Researcher: How does an antibody grip a site made mostly of loops, where acidic and basic side chains lie among hydrophobic ones? The target is a DUF7241 domain-containing protein, and the binder is an Fv.

Target: MSDADTARRNGWTVGTRLASDEGRGETIIEITAIGEEHVLAKTISHAGRPAPYGESLWTFVCRDWREVPR

Starting design: VH: EVQLVQSGAEVKKPGASVKVSCKASGYTFTRYGISWVRQAPGQRLEWMGYIFIKLNLIKYNEKFTGRVTITRDTSASTAYMELSSLRSEDTAVYYCARTIPGTGDGRGTIMDYWGQGTLVTVSS VL: DIQMTQSPSSLSASVGDRVTITCRASQDISPFLNWYQQKPGKAPKLLLYYADYLESGVPSRFSGSGSGTDYTLTISSLQPEDFATYFCQQSNGGTKTFGGGTKVEIK

Structure prediction before any mutation:
Amino acid sequence: MSDADTARRNGWTVGTRLASDEGRGETIIEITAIGEEHVLAKTISHAGRPAPYGESLWTFVCRDWREVPR
Amino acid sequence: EVQLVQSGAEVKKPGASVKVSCKASGYTFTRYGISWVRQAPGQRLEWMGYIFIKLNLIKYNEKFTGRVTITRDTSASTAYMELSSLRSEDTAVYYCARTIPGTGDGRGTIMDYWGQGTLVTVSS
Amino acid sequence: DIQMTQSPSSLSASVGDRVTITCRASQDISPFLNWYQQKPGKAPKLLLYYADYLESGVPSRFSGSGSGTDYTLTISSLQPEDFATYFCQQSNGGTKTFGGGTKVEIK
């Protein structure tokens, strides 16, 4: 199942914010595009600090992601 | 507690191959990657490649093209690195390291827990 | 490949000294610069990630700074257990590369 399929199955759309924490503090991303197979997102914050990481491809399969408010 | 335990030291002749194992415990093996890094005596660390376990997604340092193979056995929580056509300059300590995913395009990975290292000696 | 130039290659310092180690990348890697400590005969230990995030369990006397191509590791008050070799490592490229290391020795 592709990352785009994962987003569609969960009802995630452009502008959806997702959080995960793999033990180094919470990472929050925002979906910026959903293609046929791939998802682009930008990083909003990491460990409570604004994150300057720009838009890139993301994969959801390596972490537990939950939707969070803007 | 996260542990990575590597197979024991090896002595090889030029032209042979070596396969080093890295058994993980203390975490969900399939949620992370494993990187392989070597260090020749007195030299800097040299990244050889990584595997992200669940996807079986493998990236190699092109310096080793055709000589390195990274694999995993998810049922044994074990990753492997095989280096073929060994030369004397491949004498090094080989480390495995648990790898935190970065961005989806492979940037921003972090090697947070390291195995104890495996000395591979290549001599004629 | 992104080349990492680390300076100095070695330094001698006393307990209590402030130590500064620099790392320069051949291109912009911001913020994907990690720092490792390595003692003789041991595997590297992660100290900082993404330039200035402190790894859990690492003492607060370690700090990082920098962006773009220029990065600095600072030890504010050197302790006996800090005598080691320190490496920077970039994670911006597809091929990950390390600096040549800085050996911190007792004066």

Modeller: It has to suit both kinds of surface and replace the hydrogen bonds that buried groups lose with water. Every structure, gain, loss and neutral effect here is a computational estimate, not a measurement. Numbering is sequential along each chain, and the parent is the best design so far.

Researcher: What is the net effect of heavy G102Y and Y113W with light Y50R and D52P?

Modeller: Essentially none is predicted, so the parent stays. Heavy Tyr102 hydrogen-bonds to target Thr43 and lies against target Tyr53 and Trp58, while heavy Trp113 makes no lasting contact. Light Arg50 trades packing on target Tyr53 for a salt bridge to target Glu22, and light Pro52 gives up one to target Arg49. These changes may cancel.

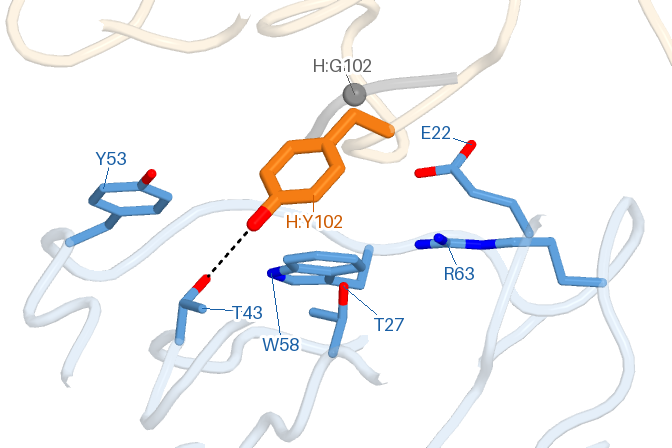
Heavy G102Y near target Thr43, Tyr53 and Trp58, with the old side chain gray, the new one orange and target residues blue. Throughout, dashed lines are the polar contacts of just the one model drawn; the discussion ignores those that don't recur across predictions.

Researcher: Does light D52E reduce the hold on the target?

Modeller: Yes, the predicted hold weakens, and the swap is dropped. Light Asp52 pairs with target Arg49. Glutamate keeps the charge and adds a methylene, but this candidate has no reliable pose, so contacts cannot explain the loss.

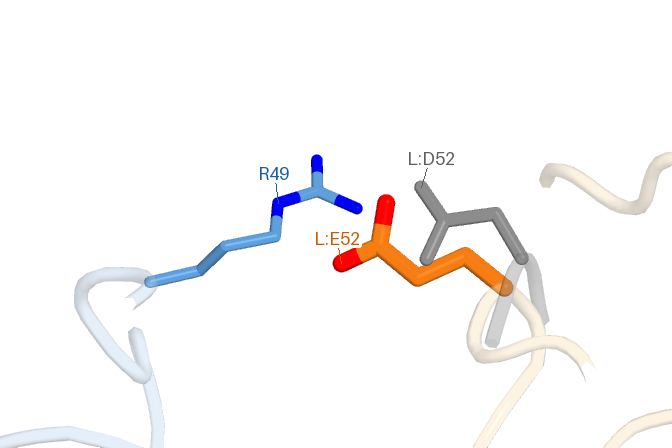
Light D52E with target Arg49.

Researcher: Gain, loss or neutral: heavy D105E with light P31R, Y49F and Y53R?

Modeller: A predicted loss, so the parent stands. There, light Tyr49 and Tyr53 hydrogen-bond to target His46, light Pro31 rests on target Tyr53, and heavy Asp105 is peripheral. Removing a hydroxyl and adding arginines near target Arg49 could both hurt, but the new pose is too uncertain to tell.

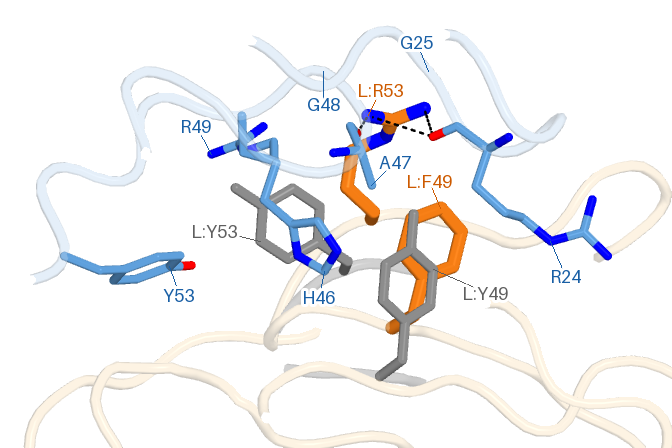
Light Y53R and Y49F with target Arg24, His46 and Arg49.

Researcher: What is the net effect of heavy I100T and Y113H with light P31V and Y53K?

Modeller: Computed binding is about the same, and none is kept. Heavy Thr100 loses the packing on target Glu22, and heavy His113 stays out of steady contact. Light Val31 and Lys53 both lean on target Arg49, but the hydrogen bonds to target His46 disappear. New backbone bonds from CDR-H3 to target Leu57 and Arg63 may compensate.

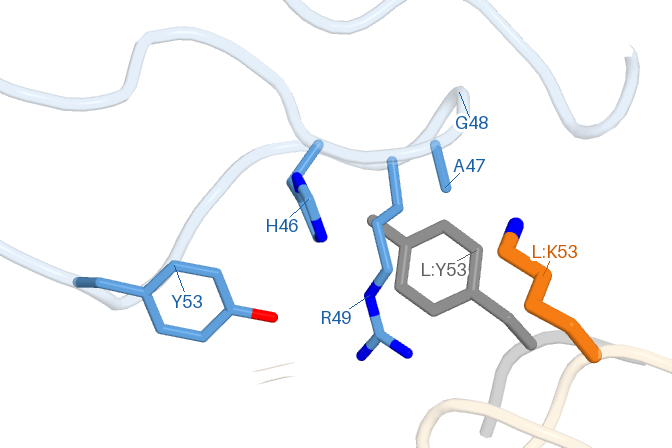
Light Y53K with target His46, Ala47 and Arg49.

Researcher: Does heavy G104I reduce the hold?

Modeller: No, the predicted hold becomes far firmer, making this the parent. Isoleucine keeps glycine's main-chain hydrogen bond with target Leu57 and adds packing against target Thr59. Heavy Phe52 also settles onto target Thr59, Val61 and Cys62. Burying more nonpolar surface here seems to outweigh some lost light-chain contacts.

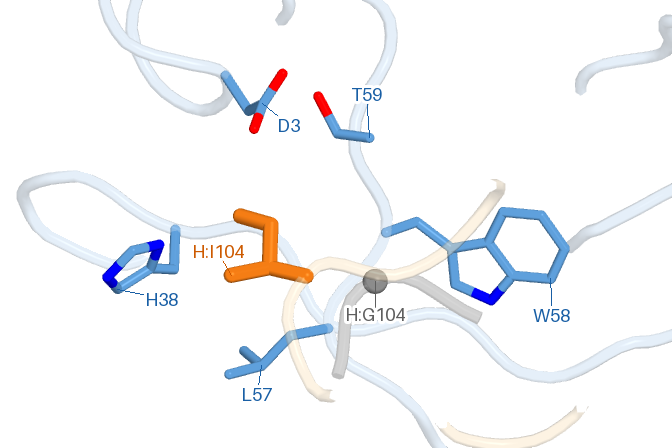
Heavy G104I with target Leu57, Trp58 and Thr59.

Researcher: How would you label heavy Y32I?

Modeller: As a modelled loss, so it is dropped. This CDR-H1 tyrosine only grazes target Glu22 and Arg63, and isoleucine makes no stable contact. Yet packing on target Val61 and Cys62 thins, and heavy Gly102 loses its backbone bond to target Thr59. The ring may support neighbouring loops.

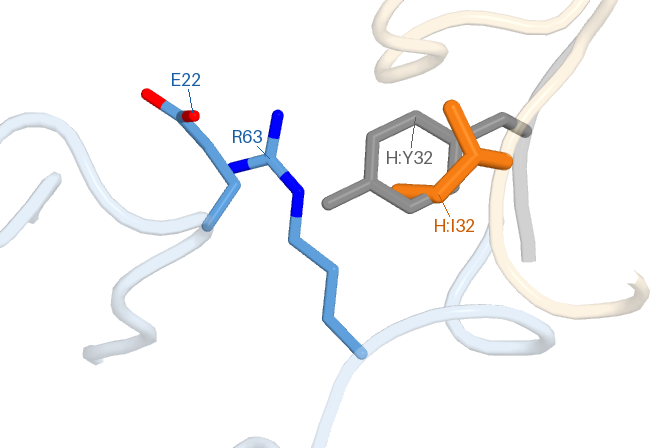
Heavy Y32I with target Glu22 and Arg63.

Researcher: What is the net result of heavy F52V with light Y53S?

Modeller: A large predicted loss, and the parent stays. Heavy Phe52 spans target Thr59, Val61 and Cys62, whereas valine hardly reaches the cysteine. Light Ser53 hydrogen-bonds to target Arg49 but lacks tyrosine's packing and its bond to the target His46 backbone. Both swaps shrink a contacting side chain, so either could be responsible.

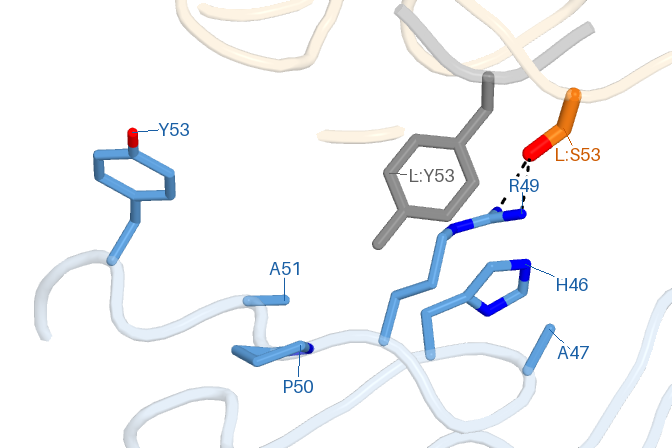
Light Y53S with target His46, Ala47 and Arg49.

Researcher: Do heavy P101Y and I110W with light P31R and Y53E reduce the hold?

Modeller: Yes, the computed hold is much weaker, so none carries forward. Heavy Tyr101 adds contact with target Thr59, but heavy Phe52 loses its packing, perhaps crowded out. Heavy Trp110 merely brushes target Arg63. Light Arg31 brings positive charge near target Arg49, and light Glu53 loses tyrosine's grip on target His46.

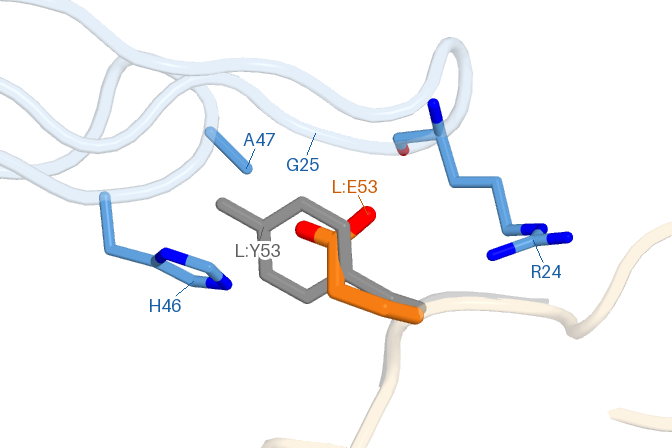
Light Y53E with target Gly25, His46 and Ala47, the old binder laid onto the new pose.

Researcher: Gain, loss or neutral: heavy I104M?

Modeller: A predicted loss, so isoleucine stays. Methionine keeps the backbone bond and touches more, spreading over target Leu57, Trp58 and Thr59. However, heavy Gly102 loses its bond to target Thr59, and heavy Phe52 and Thr103 lose some packing. A compact, branched side chain may fill this spot without disturbing its neighbours.

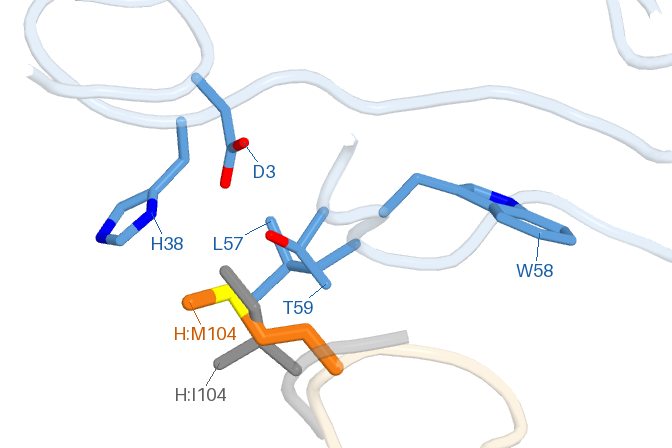
Heavy I104M with target Leu57, Trp58 and Thr59.

Researcher: What is the net effect of heavy F52M and K54I?

Modeller: A net gain in predicted binding, and this candidate becomes the parent. In CDR-H2, Met52 still covers target Thr59 and Cys62, while Ile54 takes over target Val61, which lysine only skimmed. A nonpolar partner plausibly suits that valine better, though neither swap is tested alone.

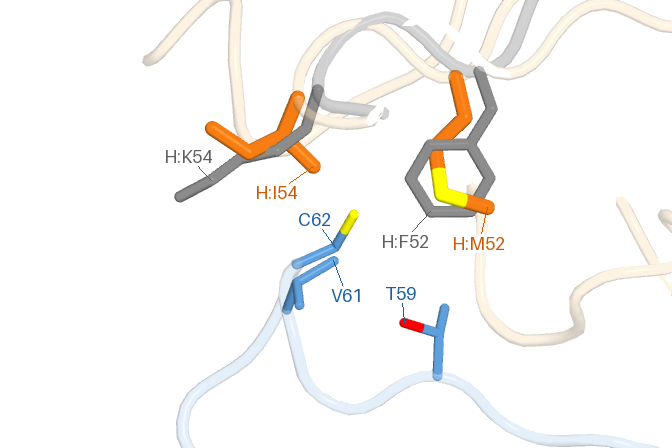
Heavy F52M and K54I with target Thr59, Val61 and Cys62.

Researcher: Do heavy M52F and G102P reduce the hold?

Modeller: Yes, the modelled hold drops sharply, and both are discarded. Heavy Phe52 meets the same residues as methionine, and heavy Pro102 keeps the bond to target Thr59 while adding packing on target Trp58. But heavy Arg31, Ile54 and Pro101 lose their respective contacts with target Asp64, Val61 and Cys62. Proline may restrict a bend that glycine allows, though its effect is not isolated.

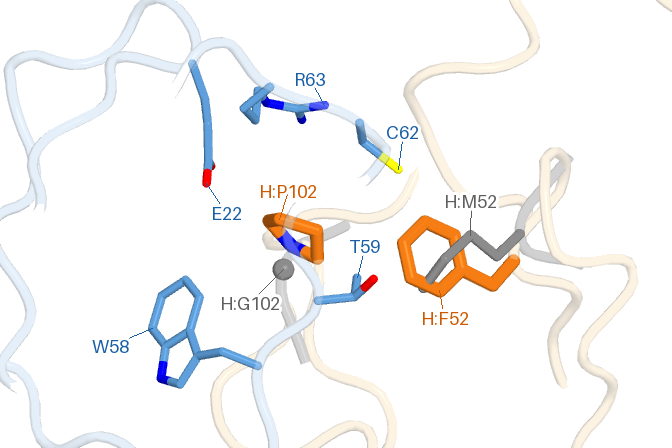
Heavy G102P and M52F with target Trp58, Thr59 and Cys62.

Researcher: Which label fits heavy R31S with light Y49E?

Modeller: A large predicted loss, leaving the parent in place. Serine cannot form heavy Arg31's salt bridge to target Asp64. Glutamate replaces light Tyr49, a framework residue that lies against target Arg24 and hydrogen-bonds to target His46. Either removal could matter, but no dependable pose emerges to show which.

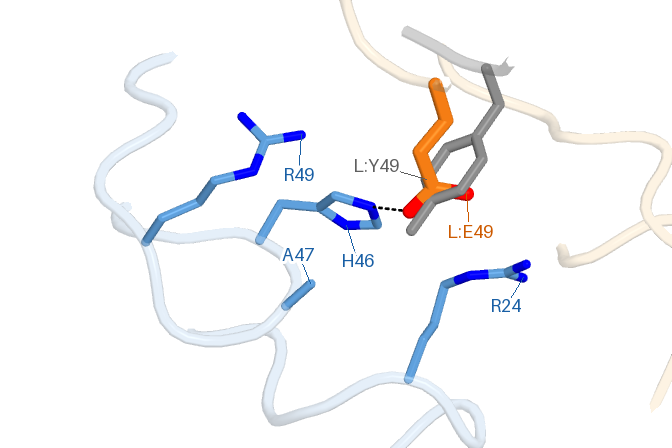
Light Y49E with target Arg24 and His46.

Researcher: What do heavy Y32I and T103Q do on balance?

Modeller: Predicted binding falls steeply, so neither is kept. Heavy Gln103 retains threonine's packing on target Ser56 and Trp58 and adds a hydrogen bond to that serine. Heavy Ile32 again finds no steady partner, and CDR-H3 loses bonds to the target backbone at Glu55 and Thr59. Y32I is unfavorable alone, so glutamine's share is unclear.

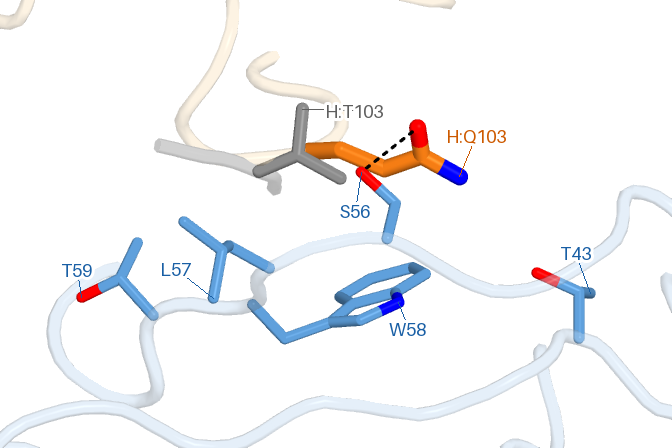
Heavy T103Q with target Ser56, Trp58 and Thr59.

Researcher: Does heavy I110L reduce the hold?

Modeller: No, the expected hold is about the same, and the parent stays. Isoleucine has no regular contact here, and leucine only just reaches target Arg24, while heavy Ile100 stops packing against that arginine.

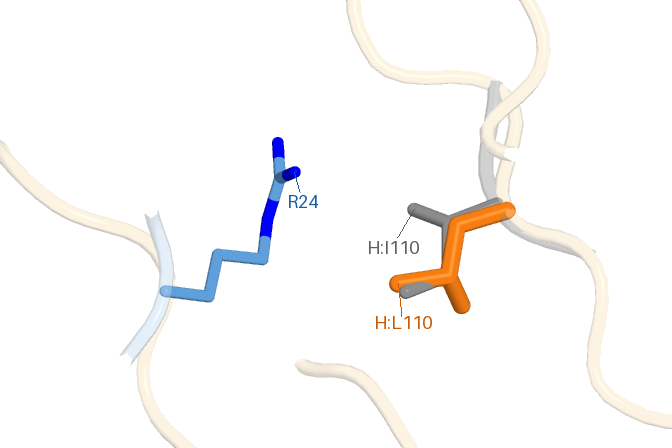
Heavy I110L with target Arg24.

Researcher: Gain, loss or neutral: heavy I100T, P101V, T109D and I110L?

Modeller: A predicted gain, and all are kept. Heavy Leu110 now lies against target Arg24 as heavy Thr100 eases away. Heavy Val101 preserves proline's contacts with target Cys62 and Arg63, and heavy Asp109 has no steady partner. Heavy Tyr32 gains a bond to the target Glu22 backbone, and heavy Arg98 no longer sits near target Arg24, perhaps easing repulsion. Against that, heavy Met52 loses its packing and heavy Asp112 approaches target Glu22. No single swap can take the credit.

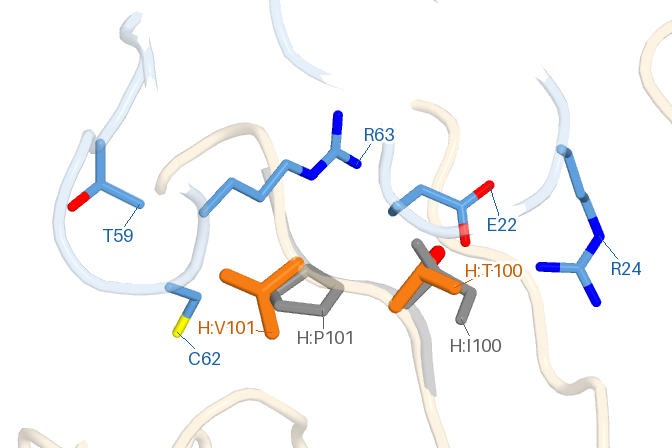
Heavy P101V and I100T with target Glu22, Arg24, Cys62 and Arg63.

Researcher: Which design is best overall?

Modeller: That candidate, which has a confidently modelled interface and is predicted to bind far better than the start. It carries heavy F52M, K54I, I100T, P101V, G104I, T109D and I110L, with the light chain unchanged.

Final design: VH: EVQLVQSGAEVKKPGASVKVSCKASGYTFTRYGISWVRQAPGQRLEWMGYIMIILNLIKYNEKFTGRVTITRDTSASTAYMELSSLRSEDTAVYYCARTTVGTIDGRGDLMDYWGQGTLVTVSS VL: DIQMTQSPSSLSASVGDRVTITCRASQDISPFLNWYQQKPGKAPKLLLYYADYLESGVPSRFSGSGSGTDYTLTISSLQPEDFATYFCQQSNGGTKTFGGGTKVEIK

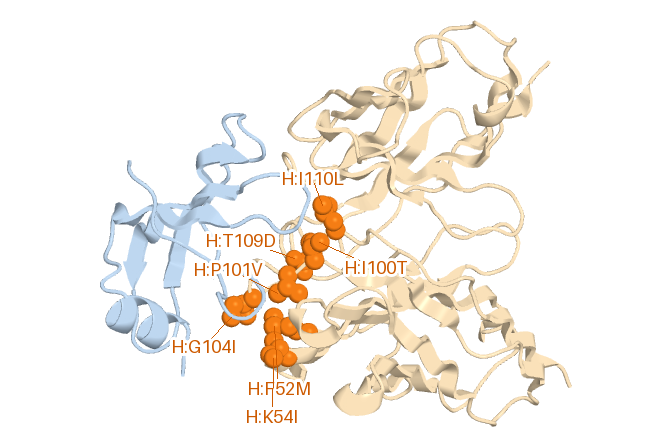
The final complex, with the target pale blue, the binder pale orange and side chains that differ from the start as orange spheres.

Researcher: What does this target want from a binder?

Modeller: The predictions favor a CDR-H3 that pairs with the target backbone at Leu57 and Thr59, using glycine at heavy 102 and isoleucine at heavy 104, the clearest single gain. They also favor nonpolar side chains at heavy 54, 55 and 101 over target Val61 and Cys62.

Around that core, they favor opposite charges: heavy Arg31 for target Asp64, heavy Asp112 and light Glu55 for target Arg24, and light Asp52 for target Arg49. Tyrosine suits heavy 32, and also light 49 and 53 beside target His46, although light Lys53 is tolerated in one combination.

They disfavor longer replacements at light 52 and heavy 104, and combinations that shrink contacting aromatics, put proline at heavy 102 or bring arginine near target Arg49. An extra local contact seems a poor trade for disturbing the surrounding loops.